Q: What surface of the target does this binder cover?

A: The target is bacterial holo-[acyl-carrier-protein] synthase. The binder, a nanobody, lies across helices bearing aromatic and charged side chains and reaches an adjoining loop.

Q: Here are the sequences, numbered sequentially rather than by an antibody scheme.

Target: MEIFVGNDIIEVSRIANLIENVKFLHRVFSDAEIEYCEDKANKAQNYAARFAAKEAVFKALSSKLESNYSINWKDISIEKDDNGRPIIVLYNHSEIFDNYRFDVSLSHVSDYAVANVVMYSKN

Starting nanobody: QVQLVESGGGLVQVGGSLRLSCVVSGSDFEDAWVGWYRQAPGKRREMVADIFTEYGGKYAGSVKGRFTISRDNAKKTSYLQMNNVKPEDTGVYYCRLDGIDDYWGQGTQVTVSS

Predicted structure:
């Protein structure tokens, strides 16, 4: 089994500023992510955690795969399972899902968000 | 005050390689997409590749697997590595910085000779 790791830490204030740009918002985040985050009092922290998760996915991919994978940011969607745990949903990229699985953990405080991603082969 | 300066264009043989550079000044480079677009004579300007962080990247189908976009945020520079070039890659290549505001460079000519 091959295992690859990506992580990212981001300032919440940077993401708070970026998401005020509607073009950035819809280019980076899926409709499901926007719906979830806009309903939260601490929406900037929730957006920042999801941004960090997407960056962590790209970092994990870069450790094994060449940059010729064309993946849109919003097609890496951080959603929740039936127990409310964060999961990664990949849209429009079934080849990656066929060969690899992704697990994610998110954490944030007032100023920072962090995401850790593990990508591993199915065998 | 925002300037995008492309370089590295020129004549390249079919199957060859060329590396384009775009140096950006006077902007918040890290908070914008940087991209490469091209225009052949008599055709519309088309997206070749763009990228937001130093990882990832999105490519037009016609260049996927042959071209690689990258960016170096410390140097405020983007690169387009063009490998295995084809005659249809001939055109003027433009750097674009797409953030709150939209900026374009003046372009650099790439000519693929057979």
């Amino acid at each position: 089994m091959e295992i690859f790791v990506g992580n990212d830490i981001i300032e919440v204030s940077r993401i708070a500023n970026l998401i005020e740009n509607v073009k950035f918002l819809h280019r980076v985040f899926s409709d499901a992510e926007i719906e979830y985050c806009e309903d939260k009092a601490n929406k900037a922290q929730n957006y920042a955690a999801r941004f960090a998760a997407k960056e962590a996915v790209f970092k994990a991919l870069s450790s094994k795969l060449e940059s010729n994978y064309s993946i849109n940011w919003k097609d890496i969607s951080i959603e929740k399972d039936d127990n409310g745990r964060p999961i990664i949903v990949l849209y429009n990229h079934s080849e990656i899902f066929d060969n690899y699985r992704f697990d994610v953990s998110l954490s944030h405080v007032s100023d920072y968000a962090v995401a850790n991603v593990v990508m591993y082969s199915k065998n | 005050q925002v300037q995008l300066v492309e370089s590295g264009g020129g004549l390249v043989q079919v199957g060859g390689s060329l590396r384009l550079s775009c140096v950006v000044s006077g902007s918040d480079f890290e908070d914008a997409w940087v991209g490469w677009y091209r225009q052949a004579p008599g055709k519309r300007r088309e997206m070749v590749a763009d990228i937001f962080t130093e990882y990832g990247g999105k490519y037009a189908g016609s260049v996927k697997g042959r071209f690689t976009i990258s960016r170096d945020n410390a140097k405020k520079t983007s690169y387009l590595q063009m490998n295995n070039v084809k005659p249809e890659d001939t055109g003027v290549y433009y750097c674009r910085l797409d953030g709150i505001d939209d900026y374009w460079g003046q372009g650099t000519q790439v000519t693929v000779s057979s």

What kind of evidence is there?

A: Every structure and binding effect here is computed, not measured. Each mutant is compared with the working design, the best one so far.

Q: What would you expect W33V to do to binding?

A: It is predicted to weaken it greatly. The binder's W33, in CDR1, rests against the target's F24, R27 and V28, and with valine no reliable pose emerges. A small branched side chain presumably cannot cover the same surface as the broad indole ring.

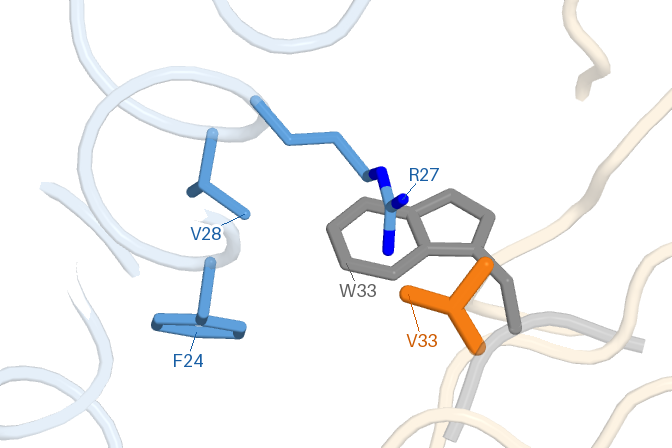
W33V is shown with the old side chain in gray, the new one in orange, and target residues F24, R27 and V28 in blue. Here and below, any dashes link polar atoms that lie close in one sampled model; the description keeps to bonds found in a majority of the models.

Q: Would Y59N be a step backward?

A: Yes, predicted binding worsens sharply. Y59, in the binder's CDR2, makes a backbone hydrogen bond to the target's S70, while the mutant cannot be placed with confidence. Asparagine has the same backbone groups, so that bond alone does not explain the loss.

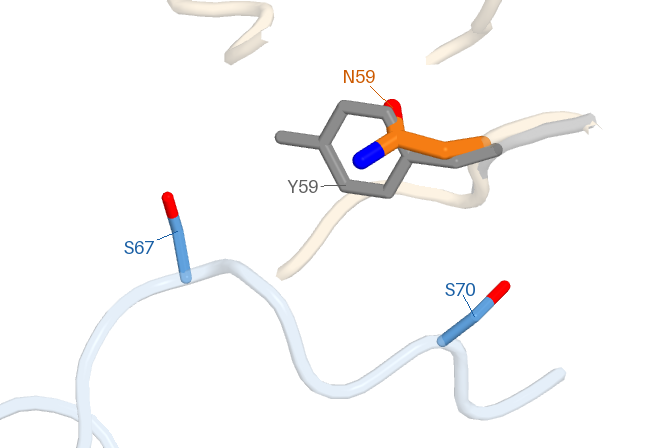
Y59N is laid onto the earlier design's pose, beside target residues S67 and S70.

Q: Does F52V weaken or strengthen the binder's predicted grip?

A: It weakens the modelled grip severely. F52, in CDR2, nestles among the target's aromatic F24, F51 and W73. Valine yields no dependable pose, perhaps because it is too short to fill that space.

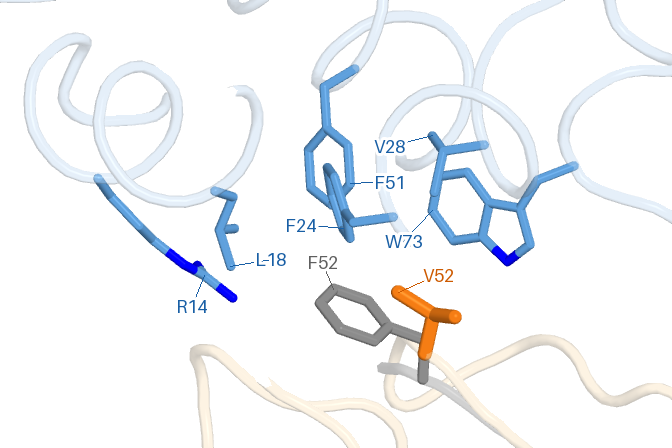
F52V is shown with target residues including F24, F51 and W73.

Q: Is Y55T expected to bind less well than the working design?

A: Yes, much weaker binding is predicted. Y55, in CDR2, lies against the target's F58, K59 and S62, whereas the mutant's placement is uncertain. Threonine keeps a hydroxyl, which suggests that the ring's reach and surface are what is missed.

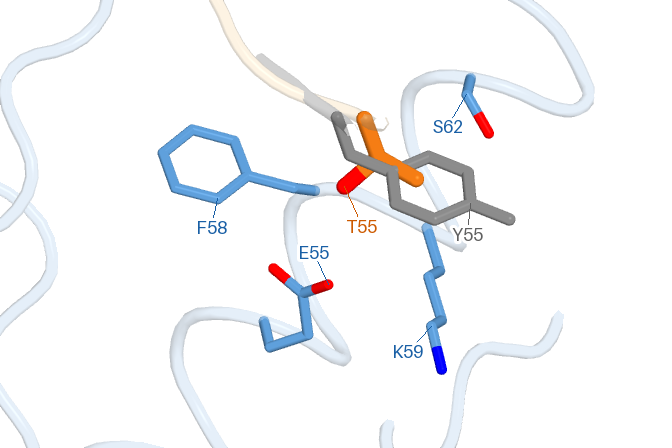
Y55T is laid onto the earlier design's pose, near target residues E55, F58, K59 and S62.

Q: Is the F52Y mutant predicted to bind less or more avidly?

A: Far less avidly, by prediction, so the starting sequence remains the working design. The ring still meets the target's F24, F51 and W73. The binder's T53 trades packing against the target's E55 for F58, and its E30 stops packing against the target's R14. The added hydroxyl may be hard to accommodate in a snug, nonpolar site.

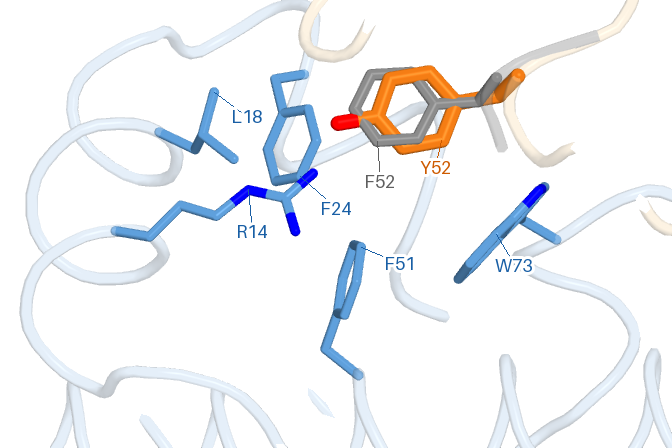
F52Y is shown among target residues R14, L18, F24, F51 and W73.

Q: What do you expect from I100D, if anything?

A: Stronger predicted binding, and this mutant becomes the working design. Both residues at this CDR3 position only graze the target's N21, so the contacts do not explain the gain. Possibly aspartate suits a spot where a greasy side chain finds little to bury itself against.

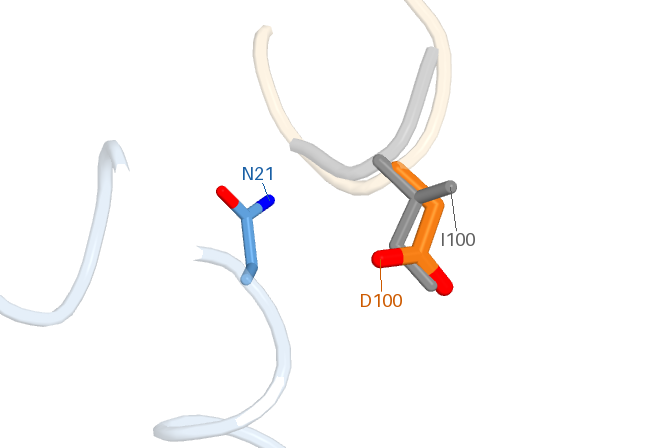
I100D is shown near the target's N21.

Q: Is G57A a step backward?

A: No, in the predictions it is more like standing still, and the change is not kept. Like glycine, alanine at this CDR2 position hardly reaches the target's Y69, S70 and I71. The methyl group seems to fit without adding anything.

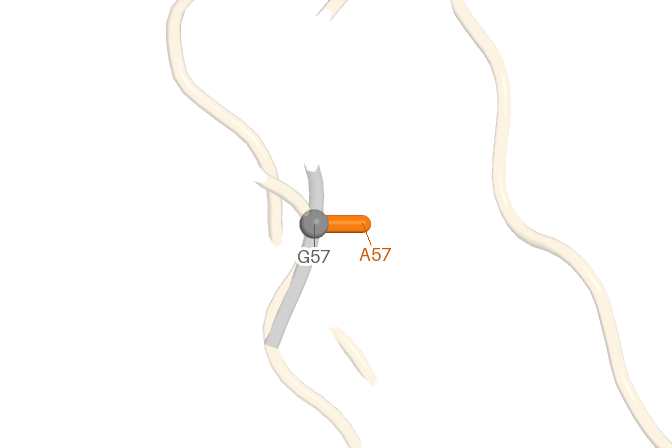
G57A is shown with no target residue close enough to be drawn.

Q: Does G57Y loosen or tighten the modelled grip?

A: It tightens the computed grip and joins I100D in the working design. Where glycine scarcely meets the target's loop, tyrosine lies against S67 and Y69 and hydrogen-bonds to Y69 and the backbone of E66. Its own backbone pairs with that of the target's I71.

The binder's Y55 also gains a backbone hydrogen bond to the target's Y69, and framework residue K64 settles against the target's Y69 and S70, although the binder's Y59 loses contact with the target's N68. A long ring with a polar tip appears well suited to this loop, which offers both packing surface and hydrogen-bond partners.

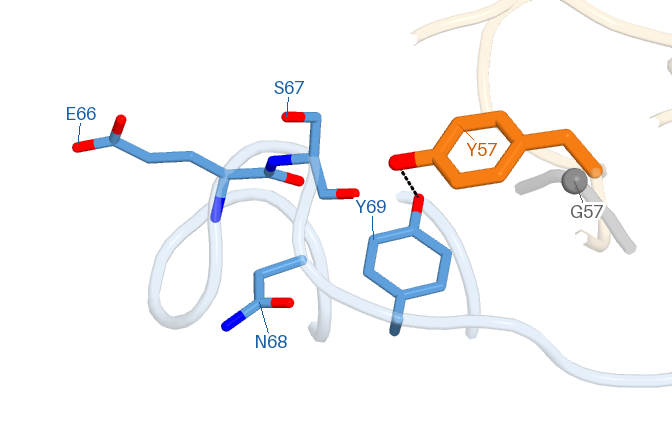
G57Y is shown with target residues E66, S67, N68 and Y69.

Q: Is G56L expected to bind less well than the working design?

A: Yes, far weaker binding is predicted. This CDR2 glycine only brushes the target's E55, F58 and W73. Leucine presses against W73, while the binder's W33 and F52 both lose that partner, and F52 also loses the target's F51. New contacts form, from the binder's W33 and D50 to the target's K23 and from F52 to the target's L18, but do not compensate. Leucine seems to crowd its neighbours out of place.

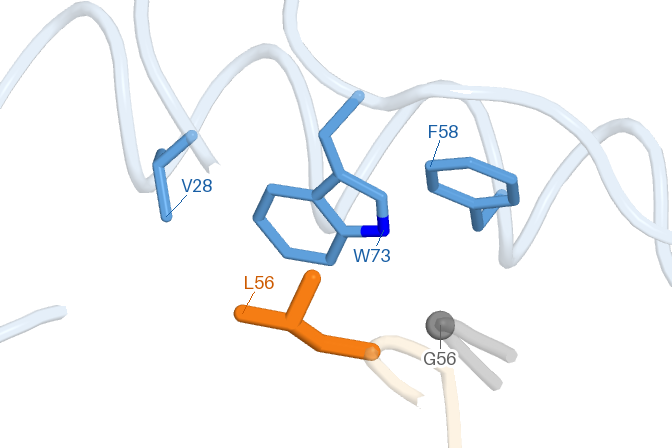
G56L is shown with target residues V28, F58 and W73.

Q: Is Y55V predicted to bind less or more avidly than the working design?

A: Less avidly, as modelled. Valine retains contact with the target's F58 and the backbone bond to Y69, but no longer reaches K59 or S62. The binder's K58 gains packing against the target's N72, apparently too little in return. As with threonine, a short side chain seems unable to span this patch.

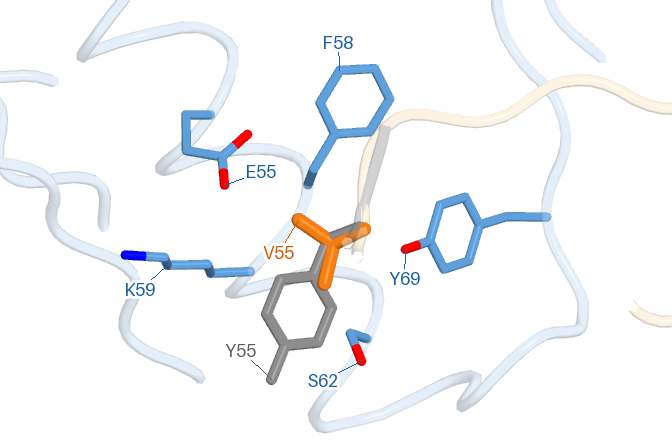
Y55V is shown with target residues E55, F58, K59, S62 and Y69.

Q: What is Y57K expected to do to the strength of binding?

A: It is predicted to lower it, so tyrosine stays. Lysine merely skims the target's Y69 and I71, giving up tyrosine's packing and hydrogen bonds. The binder's K64 also leaves the target's S70, and its G99 loses a backbone bond to the target's N21. Length and polarity seem insufficient without the rigid ring.

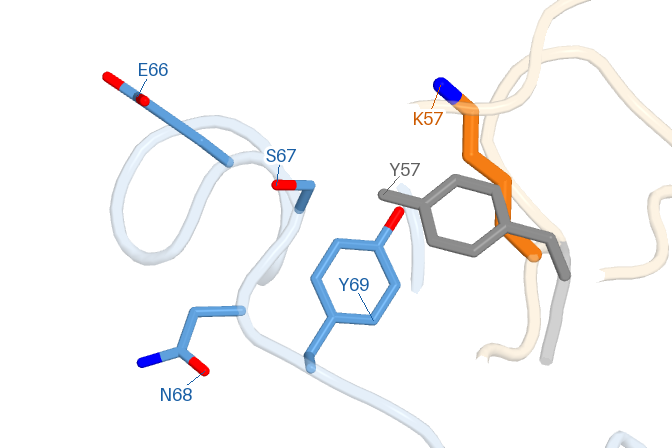
Y57K is shown beside target residues E66, S67, N68 and Y69.

Q: Would K58I set the binder back?

A: No, it is a predicted step forward and enters the working design. Lysine at this CDR2 position touches the target's S70 and hydrogen-bonds to N72; isoleucine instead sits against I71 and N72. Nonpolar packing may be worth more here than a hydrogen bond from a flexible side chain, and a beta-branched residue may also steady the backbone.

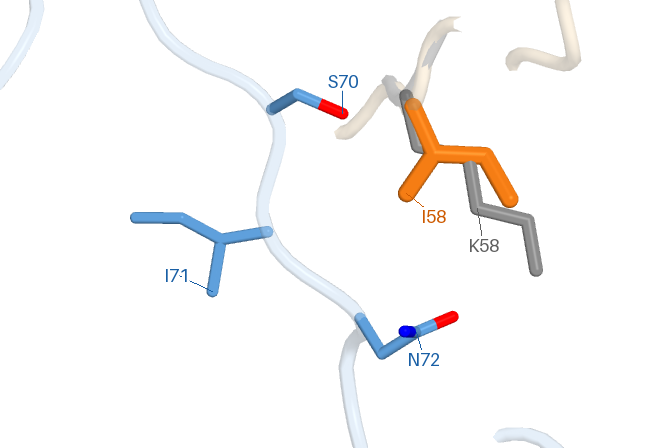
K58I is shown with target residues S70, I71 and N72.

Q: Does W33A weaken or strengthen the modelled hold on the target?

A: It weakens the predicted hold drastically. In the working design, W33 leans on the target's R27 and W73. Alanine touches the target's K23 instead, and the binder adopts a different pose. Together with valine, this suggests that the large ring helps set the binder's orientation.

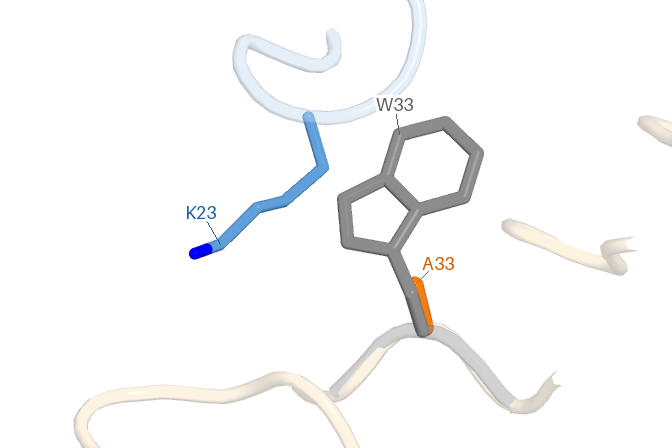
W33A is shown near the target's K23, with the old binder laid onto the new pose.

Q: Would you expect Y59P to bind less well?

A: Yes, much poorer binding is expected. Proline still touches the target's S70, but the backbone hydrogen bond is gone, consistent with its lack of an amide hydrogen. The binder's Y55 and Y57 lose their bonds to the target's Y69 and E66 respectively, and its F52 parts from the target's W73. Since asparagine also fares badly, the tyrosine side chain probably matters as well as the backbone.

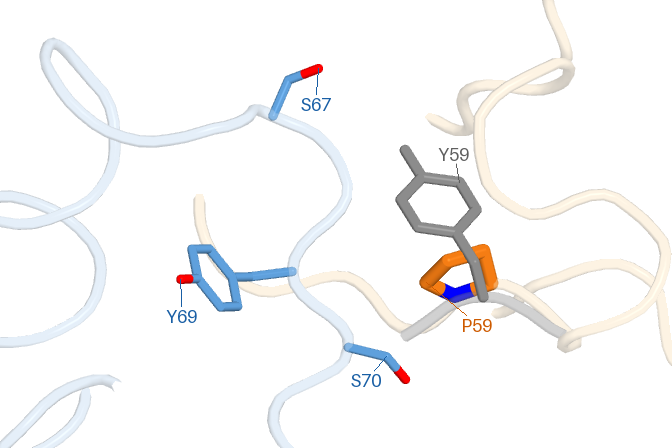
Y59P is shown with target residues S67, Y69 and S70.

Q: Is D100L predicted to be a less or more avid binder?

A: Much less avid, by computation. Leucine, like aspartate, makes only glancing contact with the target's N21. The losses appear in CDR2: Y57's backbone bond and I58's packing with the target's I71, and Y59's packing with the target's S70. How the effect travels is unclear, but both nonpolar residues tried here do worse than aspartate.

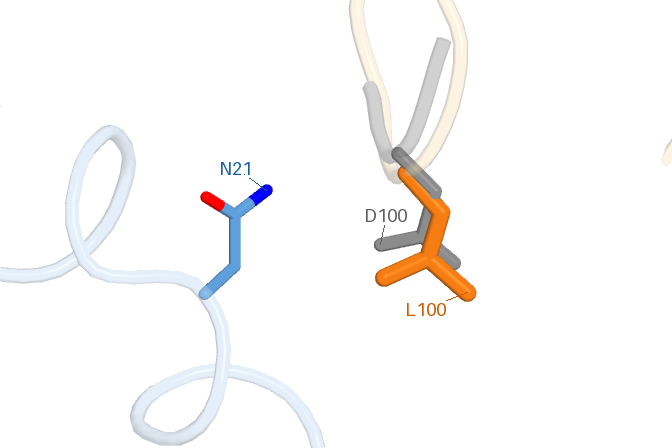
D100L is shown near the target's N21.

Q: What effect would you expect F52L to have?

A: A large predicted loss of binding. Leucine reaches the same target residues as phenylalanine, F24, F51 and W73, so the list of partners offers no explanation. A flat ring may fit among those aromatics more closely than a branched chain can.

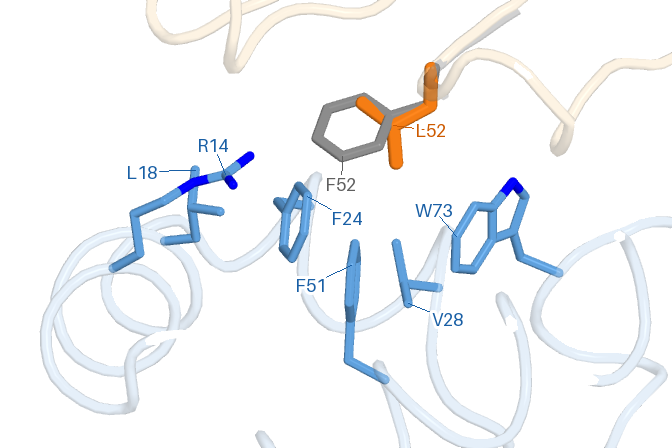
F52L is shown with target residues including F24, F51 and W73.

Q: Would F52W be a step backward?

A: Yes, predicted binding falls steeply, and phenylalanine stays. In place of its fit against the target's F24, F51 and W73, tryptophan gives no trustworthy pose. The double ring is probably too large, so being aromatic seems not to be enough.

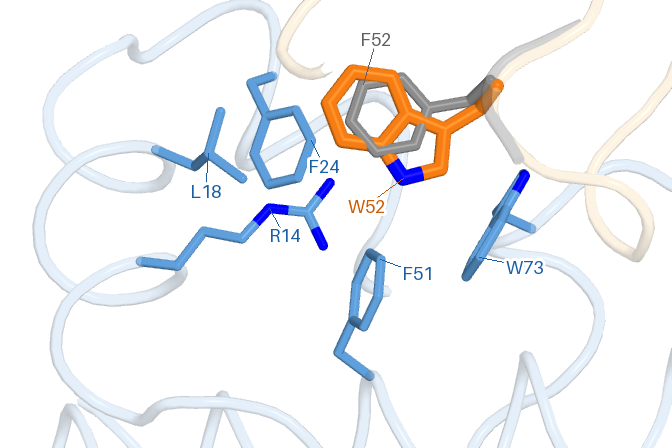
F52W is laid onto the earlier design's pose, among target residues R14, L18, F24, F51 and W73.

Q: Which design is best overall?

A: G57Y+K58I+I100D. It is predicted to bind far better than the starting nanobody, and its interface is modelled with confidence.

Final sequence: QVQLVESGGGLVQVGGSLRLSCVVSGSDFEDAWVGWYRQAPGKRREMVADIFTEYGYIYAGSVKGRFTISRDNAKKTSYLQMNNVKPEDTGVYYCRLDGDDDYWGQGTQVTVSS

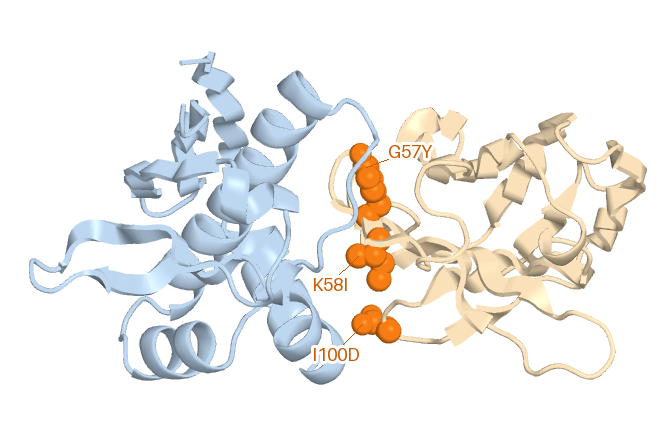
The whole final complex shows the target in pale blue and the binder in pale orange, with the side chains of G57Y+K58I+I100D as orange spheres.

Q: What does this target want from a binder?

A: The predictions favor aromatic side chains against the target's helices. The binder's F52 sits among the target's F24, F51 and W73, its W33 meets R27 and W73, and its Y55 spans F58, K59 and S62. Along the target's loop from E66 to N72, they favor tyrosine at binder position 57 for packing and hydrogen bonds, isoleucine at 58 for nonpolar contact, and tyrosine at 59 with its backbone free to bond.

Acidic binder residues meet the target's positive charges: D31 pairs with R14, D50 with R27, and D98 with K23 and R27, though no mutant tests these directly. Aspartate is also preferred at 100, despite making little contact.

The predictions argue against shrinking the binder's W33 or Y55, replacing F52 with anything smaller, larger or more polar, crowding position 56, and placing lysine at 57, asparagine or proline at 59, or a greasy side chain at 100.